Engineer: The target is a HicB family protein from the Parcubacteria group: MLKYRCMYTAVYKKVRGGYVAWLEEISGVNTQGKNKREAEENLRDALREFTLARRMLTRREARGNRTVTRERLVISR

The starting design is a 74-residue minibinder: MELKNLTDEELEAYLEAIEQLIENGEVEEAFELLSELSNYASRKWAEEGDDPSYREIAKTIRKLFKKIVEKLKQ

How does it sit?

Analyst: Its second and third helices form most of the interface. Binder F31, F65, V69 and L72 cover a greasy helical face spanning target F50 to L57, while binder S38, N39 and S42 hydrogen-bond to target N30. Every structure and binding effect here is computed, not measured. Each variant is compared with the template, the best design so far.

Engineer: Take F to Y at position 31 with L to W at position 72. Both originals touch target L57. How does this stack up?

Analyst: Far behind in predicted binding, with no reliable docking. Crowding is plausible, but either change could be responsible.

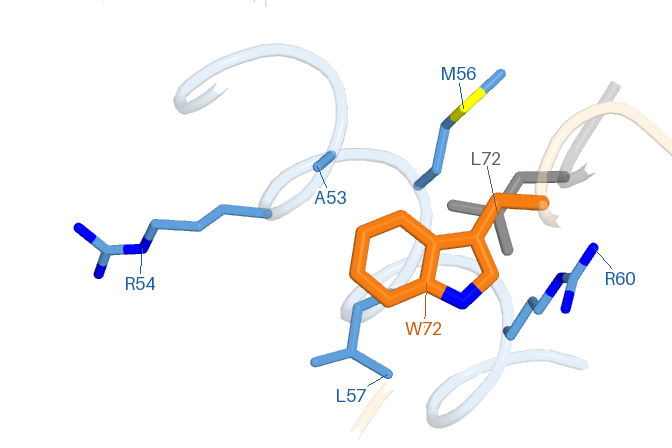
L to W at position 72 near target M56 and L57, with the old side chain gray, the new orange and target residues blue. Here and below, any dashes link polar atoms that lie close in one sampled model; the text counts only contacts that most of the models share.

Engineer: Next, E to K at position 28 and R to I at position 62. The glutamate touches target L57; the arginine hydrogen-bonds to target T31. Tighter or looser?

Analyst: The modelled complex tightens, making this the template. Binder K28 forms a salt bridge with target E61, and I62 rests against target A46. Either could help.

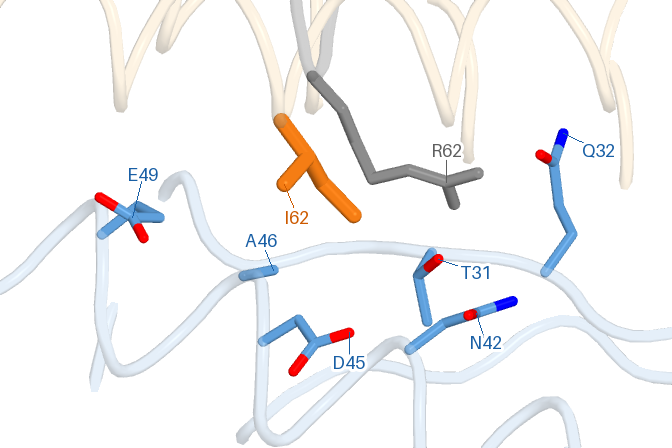
R to I at position 62, with target T31 and A46.

Engineer: What verdict for R to Q at position 55 with F to V at position 65? The arginine hydrogen-bonds to target G17's backbone; the phenylalanine contacts target E49 and F50.

Analyst: Unfavourable; predicted binding falls. Binder Q55 only grazes target Q32. Valine keeps the ring's partners but probably covers less surface, so both changes are suspect.

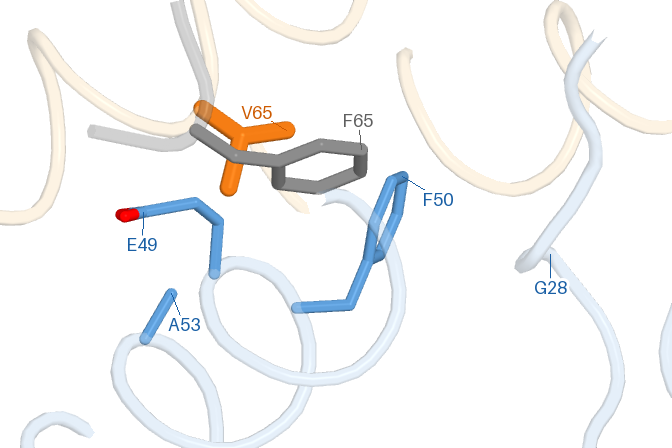
F to V at position 65, with target E49 and F50.

Engineer: What should I expect from S to R at position 42 and K to H at position 73? The serine hydrogen-bonds to target N30; the lysine skims target M56.

Analyst: Little effect on predicted binding, so the template stays. Arginine keeps that bond and reaches target V20 and W22, while histidine settles against M56. The extra contact brings no evident gain.

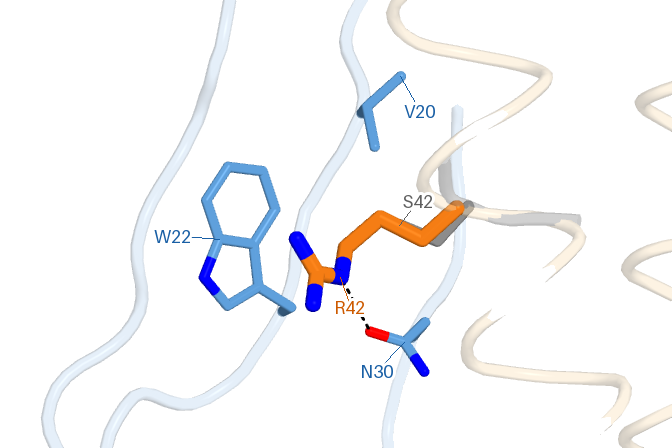
S to R at position 42, with target V20, W22 and N30.

Engineer: Is L to K at position 72 affinity-enhancing or reducing? Leucine now touches target M56, L57 and R60.

Analyst: Expected to be strongly reducing, with no dependable bound arrangement. A positive charge probably suits neither the greasy pair nor the neighbouring arginine.

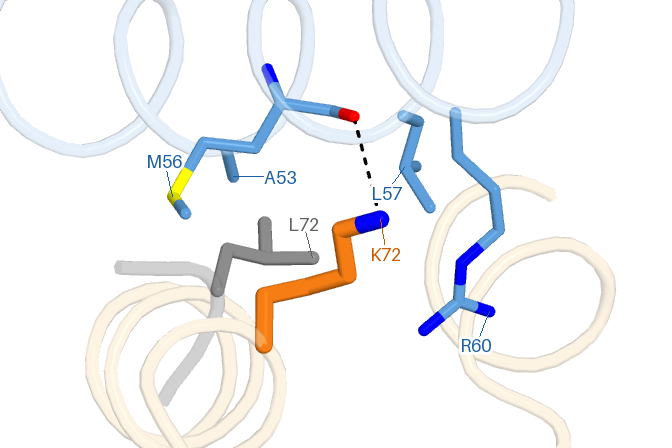
L to K at position 72, with target M56, L57 and R60.

Engineer: Up, down or flat after K to E at position 28 and S to T at position 35? The lysine pairs with target E61; the serine brushes target G28 and F50.

Analyst: Flat in the prediction, so neither is kept. Binder E28 puts a like charge near E61, while T35 leans on F50. A loss and a gain may cancel.

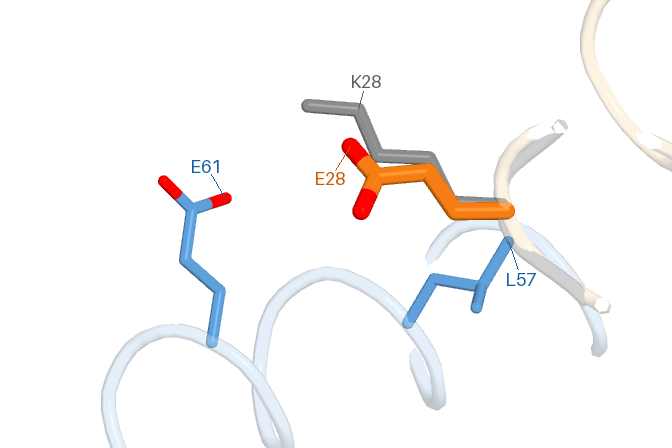
K to E at position 28, with target L57 and E61.

Engineer: How does A to D at position 58 with I to T at position 68 compare? The alanine lies against target Q32; the isoleucine hardly reaches target A53.

Analyst: Far behind in predicted binding. Both positions keep the same contacts, leaving the drop unexplained. Burying a charge or weakening the binder's own core are possibilities.

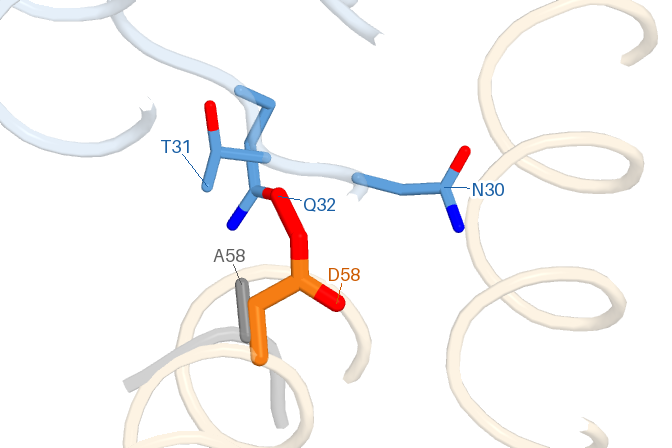
A to D at position 58, with target T31 and Q32.

Engineer: Does G to A at position 25 with L to S at position 72 tighten or loosen things? The glycine grazes target R60; the leucine spans target M56, L57 and R60.

Analyst: The modelled complex loosens. Alanine still only grazes R60, and serine retains just M56. Lost hydrophobic cover is a likely cause, though the changes aren't separated.

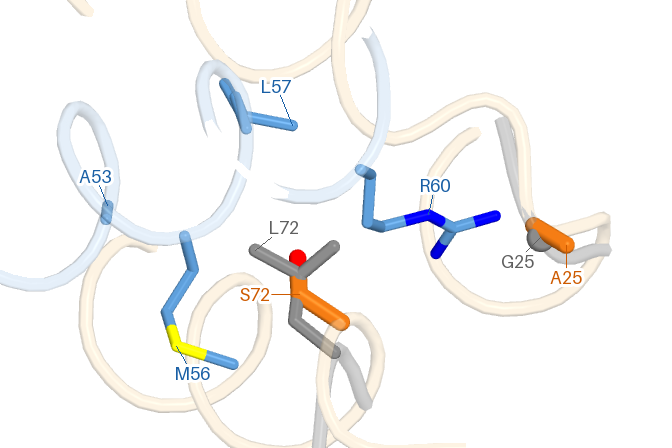
L to S at position 72 and G to A at position 25, with target M56, L57 and R60.

Engineer: Your verdict on A to I at position 46? Alanine lightly touches target K13, V15 and V20.

Analyst: Neutral for predicted binding, and not adopted. Isoleucine fits against target K13, V20 and W22, suggesting room to spare but little reward for filling it.

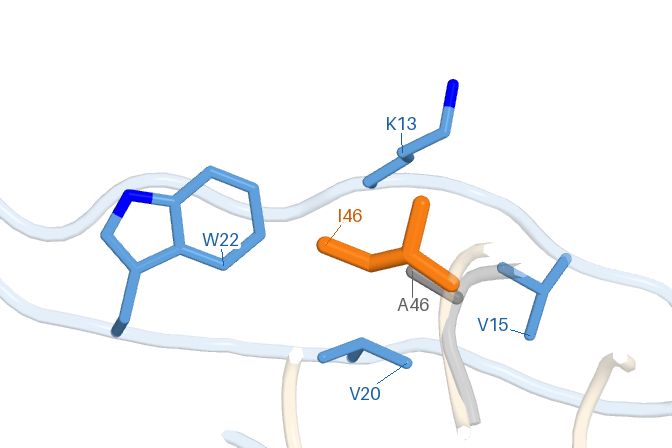
A to I at position 46, with target K13, V20 and W22.

Engineer: Briefly, what about W to Y at position 45, where tryptophan rests on target V20 and Q32?

Analyst: No appreciable effect on binding is expected, so tryptophan stays. Tyrosine keeps both partners and adds target V15. Either ring seems adequate.

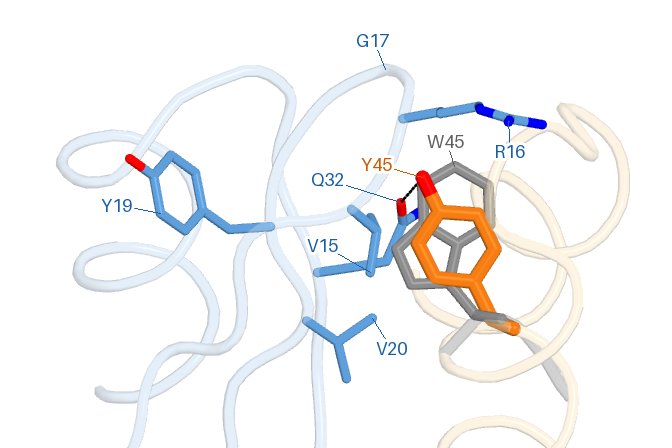
W to Y at position 45, with target V15, V20 and Q32.

Engineer: Is G to R at position 49 with L to V at position 72 enhancing or reducing? The glycine skims target V15 and R16; the leucine meets target M56, L57 and R60.

Analyst: Expected to reduce affinity sharply. The new arginine finds no steady partner, valine misses R60, and binder R55 loses its bond to target G17. A disturbed binder loop, a shorter side chain at 72, or both could be responsible.

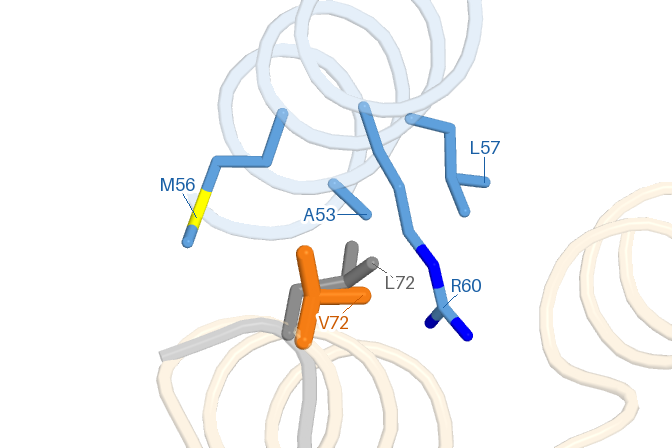
L to V at position 72, with target M56, L57 and R60.

Engineer: Which way does binding go after P to E at position 52 and I to Q at position 62? The proline has no steady contact; the isoleucine touches target A46.

Analyst: Up, as predicted, and both enter the template. Binder E52 forms a salt bridge with target R16, and Q62 keeps A46 while hydrogen-bonding to target N30's backbone. Better polar pairing may outweigh the hydrogen bonds binder N39 loses, but neither change can claim sole credit.

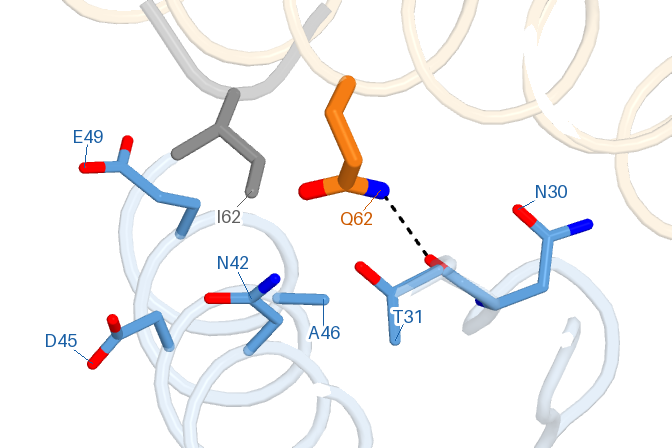
I to Q at position 62, with target N30, D45 and A46.

Engineer: How does S to T at position 35 stack up alone? Serine still only brushes target G28 and F50.

Analyst: Ahead in predicted binding, so it joins the template. Threonine's added methyl probably helps by meeting F50. Binder N39 also regains hydrogen bonds to target S27, G28 and N30, though binder S38 lets go of G28.

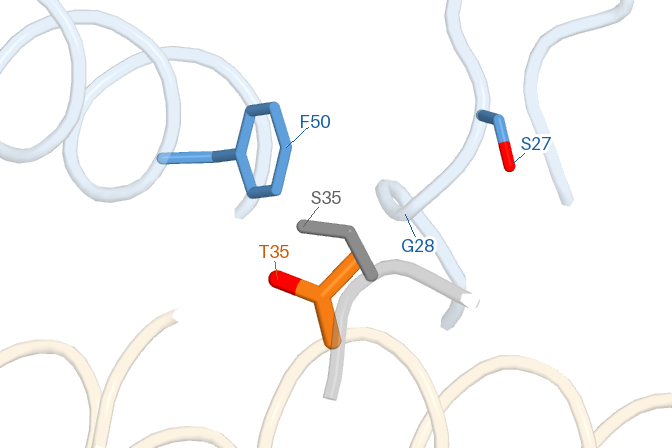
S to T at position 35, with target G28 and F50.

Engineer: Tighter or looser with E to L at position 52 and Y to I at position 54? The glutamate now only skims target R16 and G17; the tyrosine lies against target V20, T31 and Q32.

Analyst: Looser in the model. Neither replacement holds a contact, and binder G49 and D51 lose their backbone bonds to R16. The ring may support that loop, although position 52 could contribute.

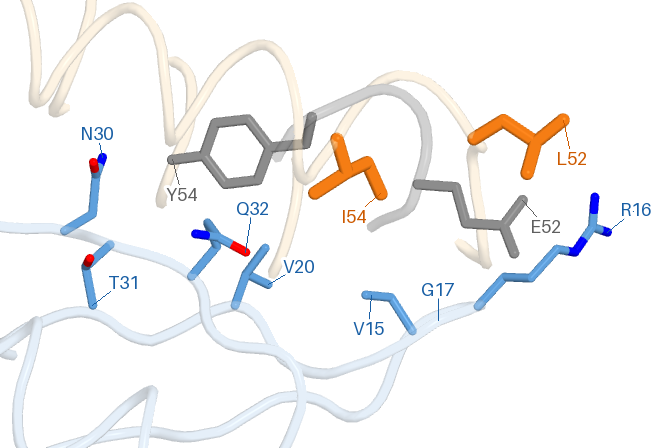
Y to I at position 54 and E to L at position 52, with target R16, V20 and Q32.

Engineer: What verdict for L to F at position 72, with leucine against target M56, L57 and R60?

Analyst: Unfavourable for predicted binding. Phenylalanine keeps all three partners, while binder Q62 loses a bond to target D45's backbone. Shape seems to matter as well as greasiness.

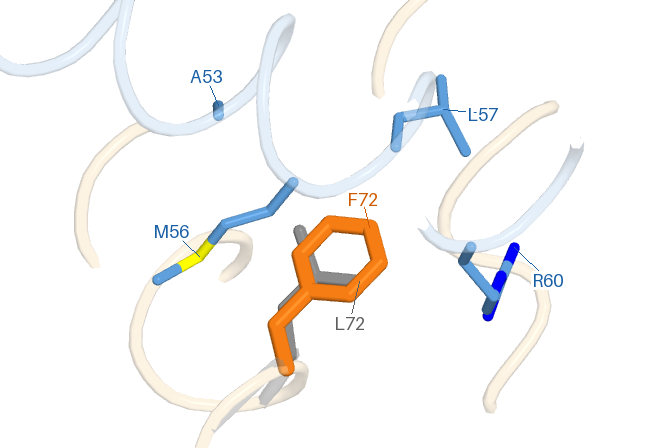
L to F at position 72, with target M56, L57 and R60.

Engineer: What is expected of A to Y at position 46 with K to M at position 66? The alanine touches target V20 and bonds through its backbone to target K13. The lysine contacts target E49 and forms a salt bridge with target D45.

Analyst: Greatly diminished binding is expected. Tyrosine has no steady contact, and methionine keeps E49 but cannot form the bridge. Binder N39's bond to target N30 and binder G49's to target R16 also go. Either change could be the cause.

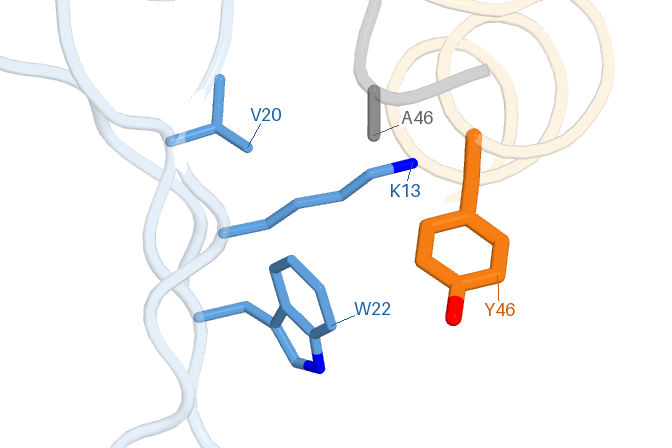
A to Y at position 46, with target K13, V20 and W22.

Engineer: Is Y to E at position 54 enhancing or reducing? Tyrosine covers target V20, T31 and Q32.

Analyst: Expected to reduce affinity, so the template stands. Glutamate finds no lasting partner, and both backbone bonds to target R16 vanish, as with isoleucine. This lone change strengthens the inference that the ring steadies the binder's loop.

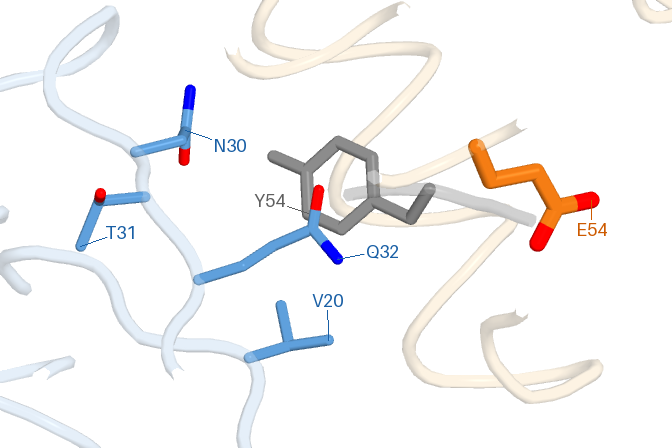
Y to E at position 54, with target V20, T31 and Q32.

Engineer: Which design is best overall?

Analyst: The one carrying K28, T35, E52 and Q62, predicted to bind far better than the start: MELKNLTDEELEAYLEAIEQLIENGEVKEAFELLTELSNYASRKWAEEGDDESYREIAKTIQKLFKKIVEKLKQ

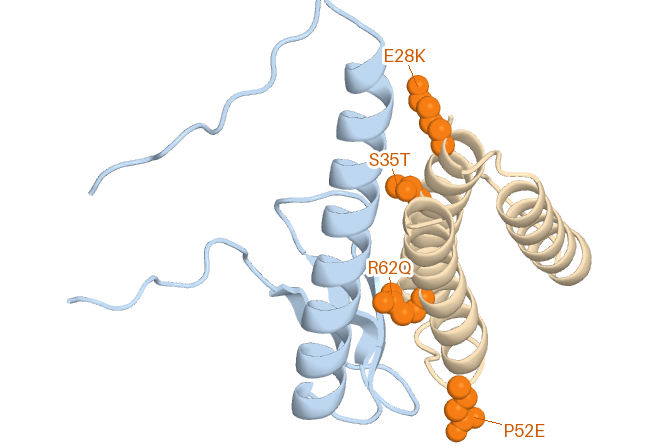
The final complex, with the target pale blue, the binder pale orange and changed side chains as orange spheres.

Engineer: So what does this target want from a binder?

Analyst: The predictions favour hydrophobic cover from target F50 to L57, supplied by binder F31, F65, V69 and especially L72, with T35 at the edge. Along the target's strands, they favour the ring of binder Y54, and binder S38, N39 and S42 hydrogen-bonding to target N30. Binder R55 reaches target G17 and Q32, while the backbones of binder G49 and D51 hold target R16.

The target's acids suit lysines or hydrogen-bond donors: binder K28 for E61, and binder Q62 and K66 for D45, though none is tested alone. Binder positions 42, 45 and 46 tolerate some variation without gain. The predictions argue against charge or a ring at 72, against removing the ring at 54 and, less certainly, against shrinking 72 or putting aspartate at 58.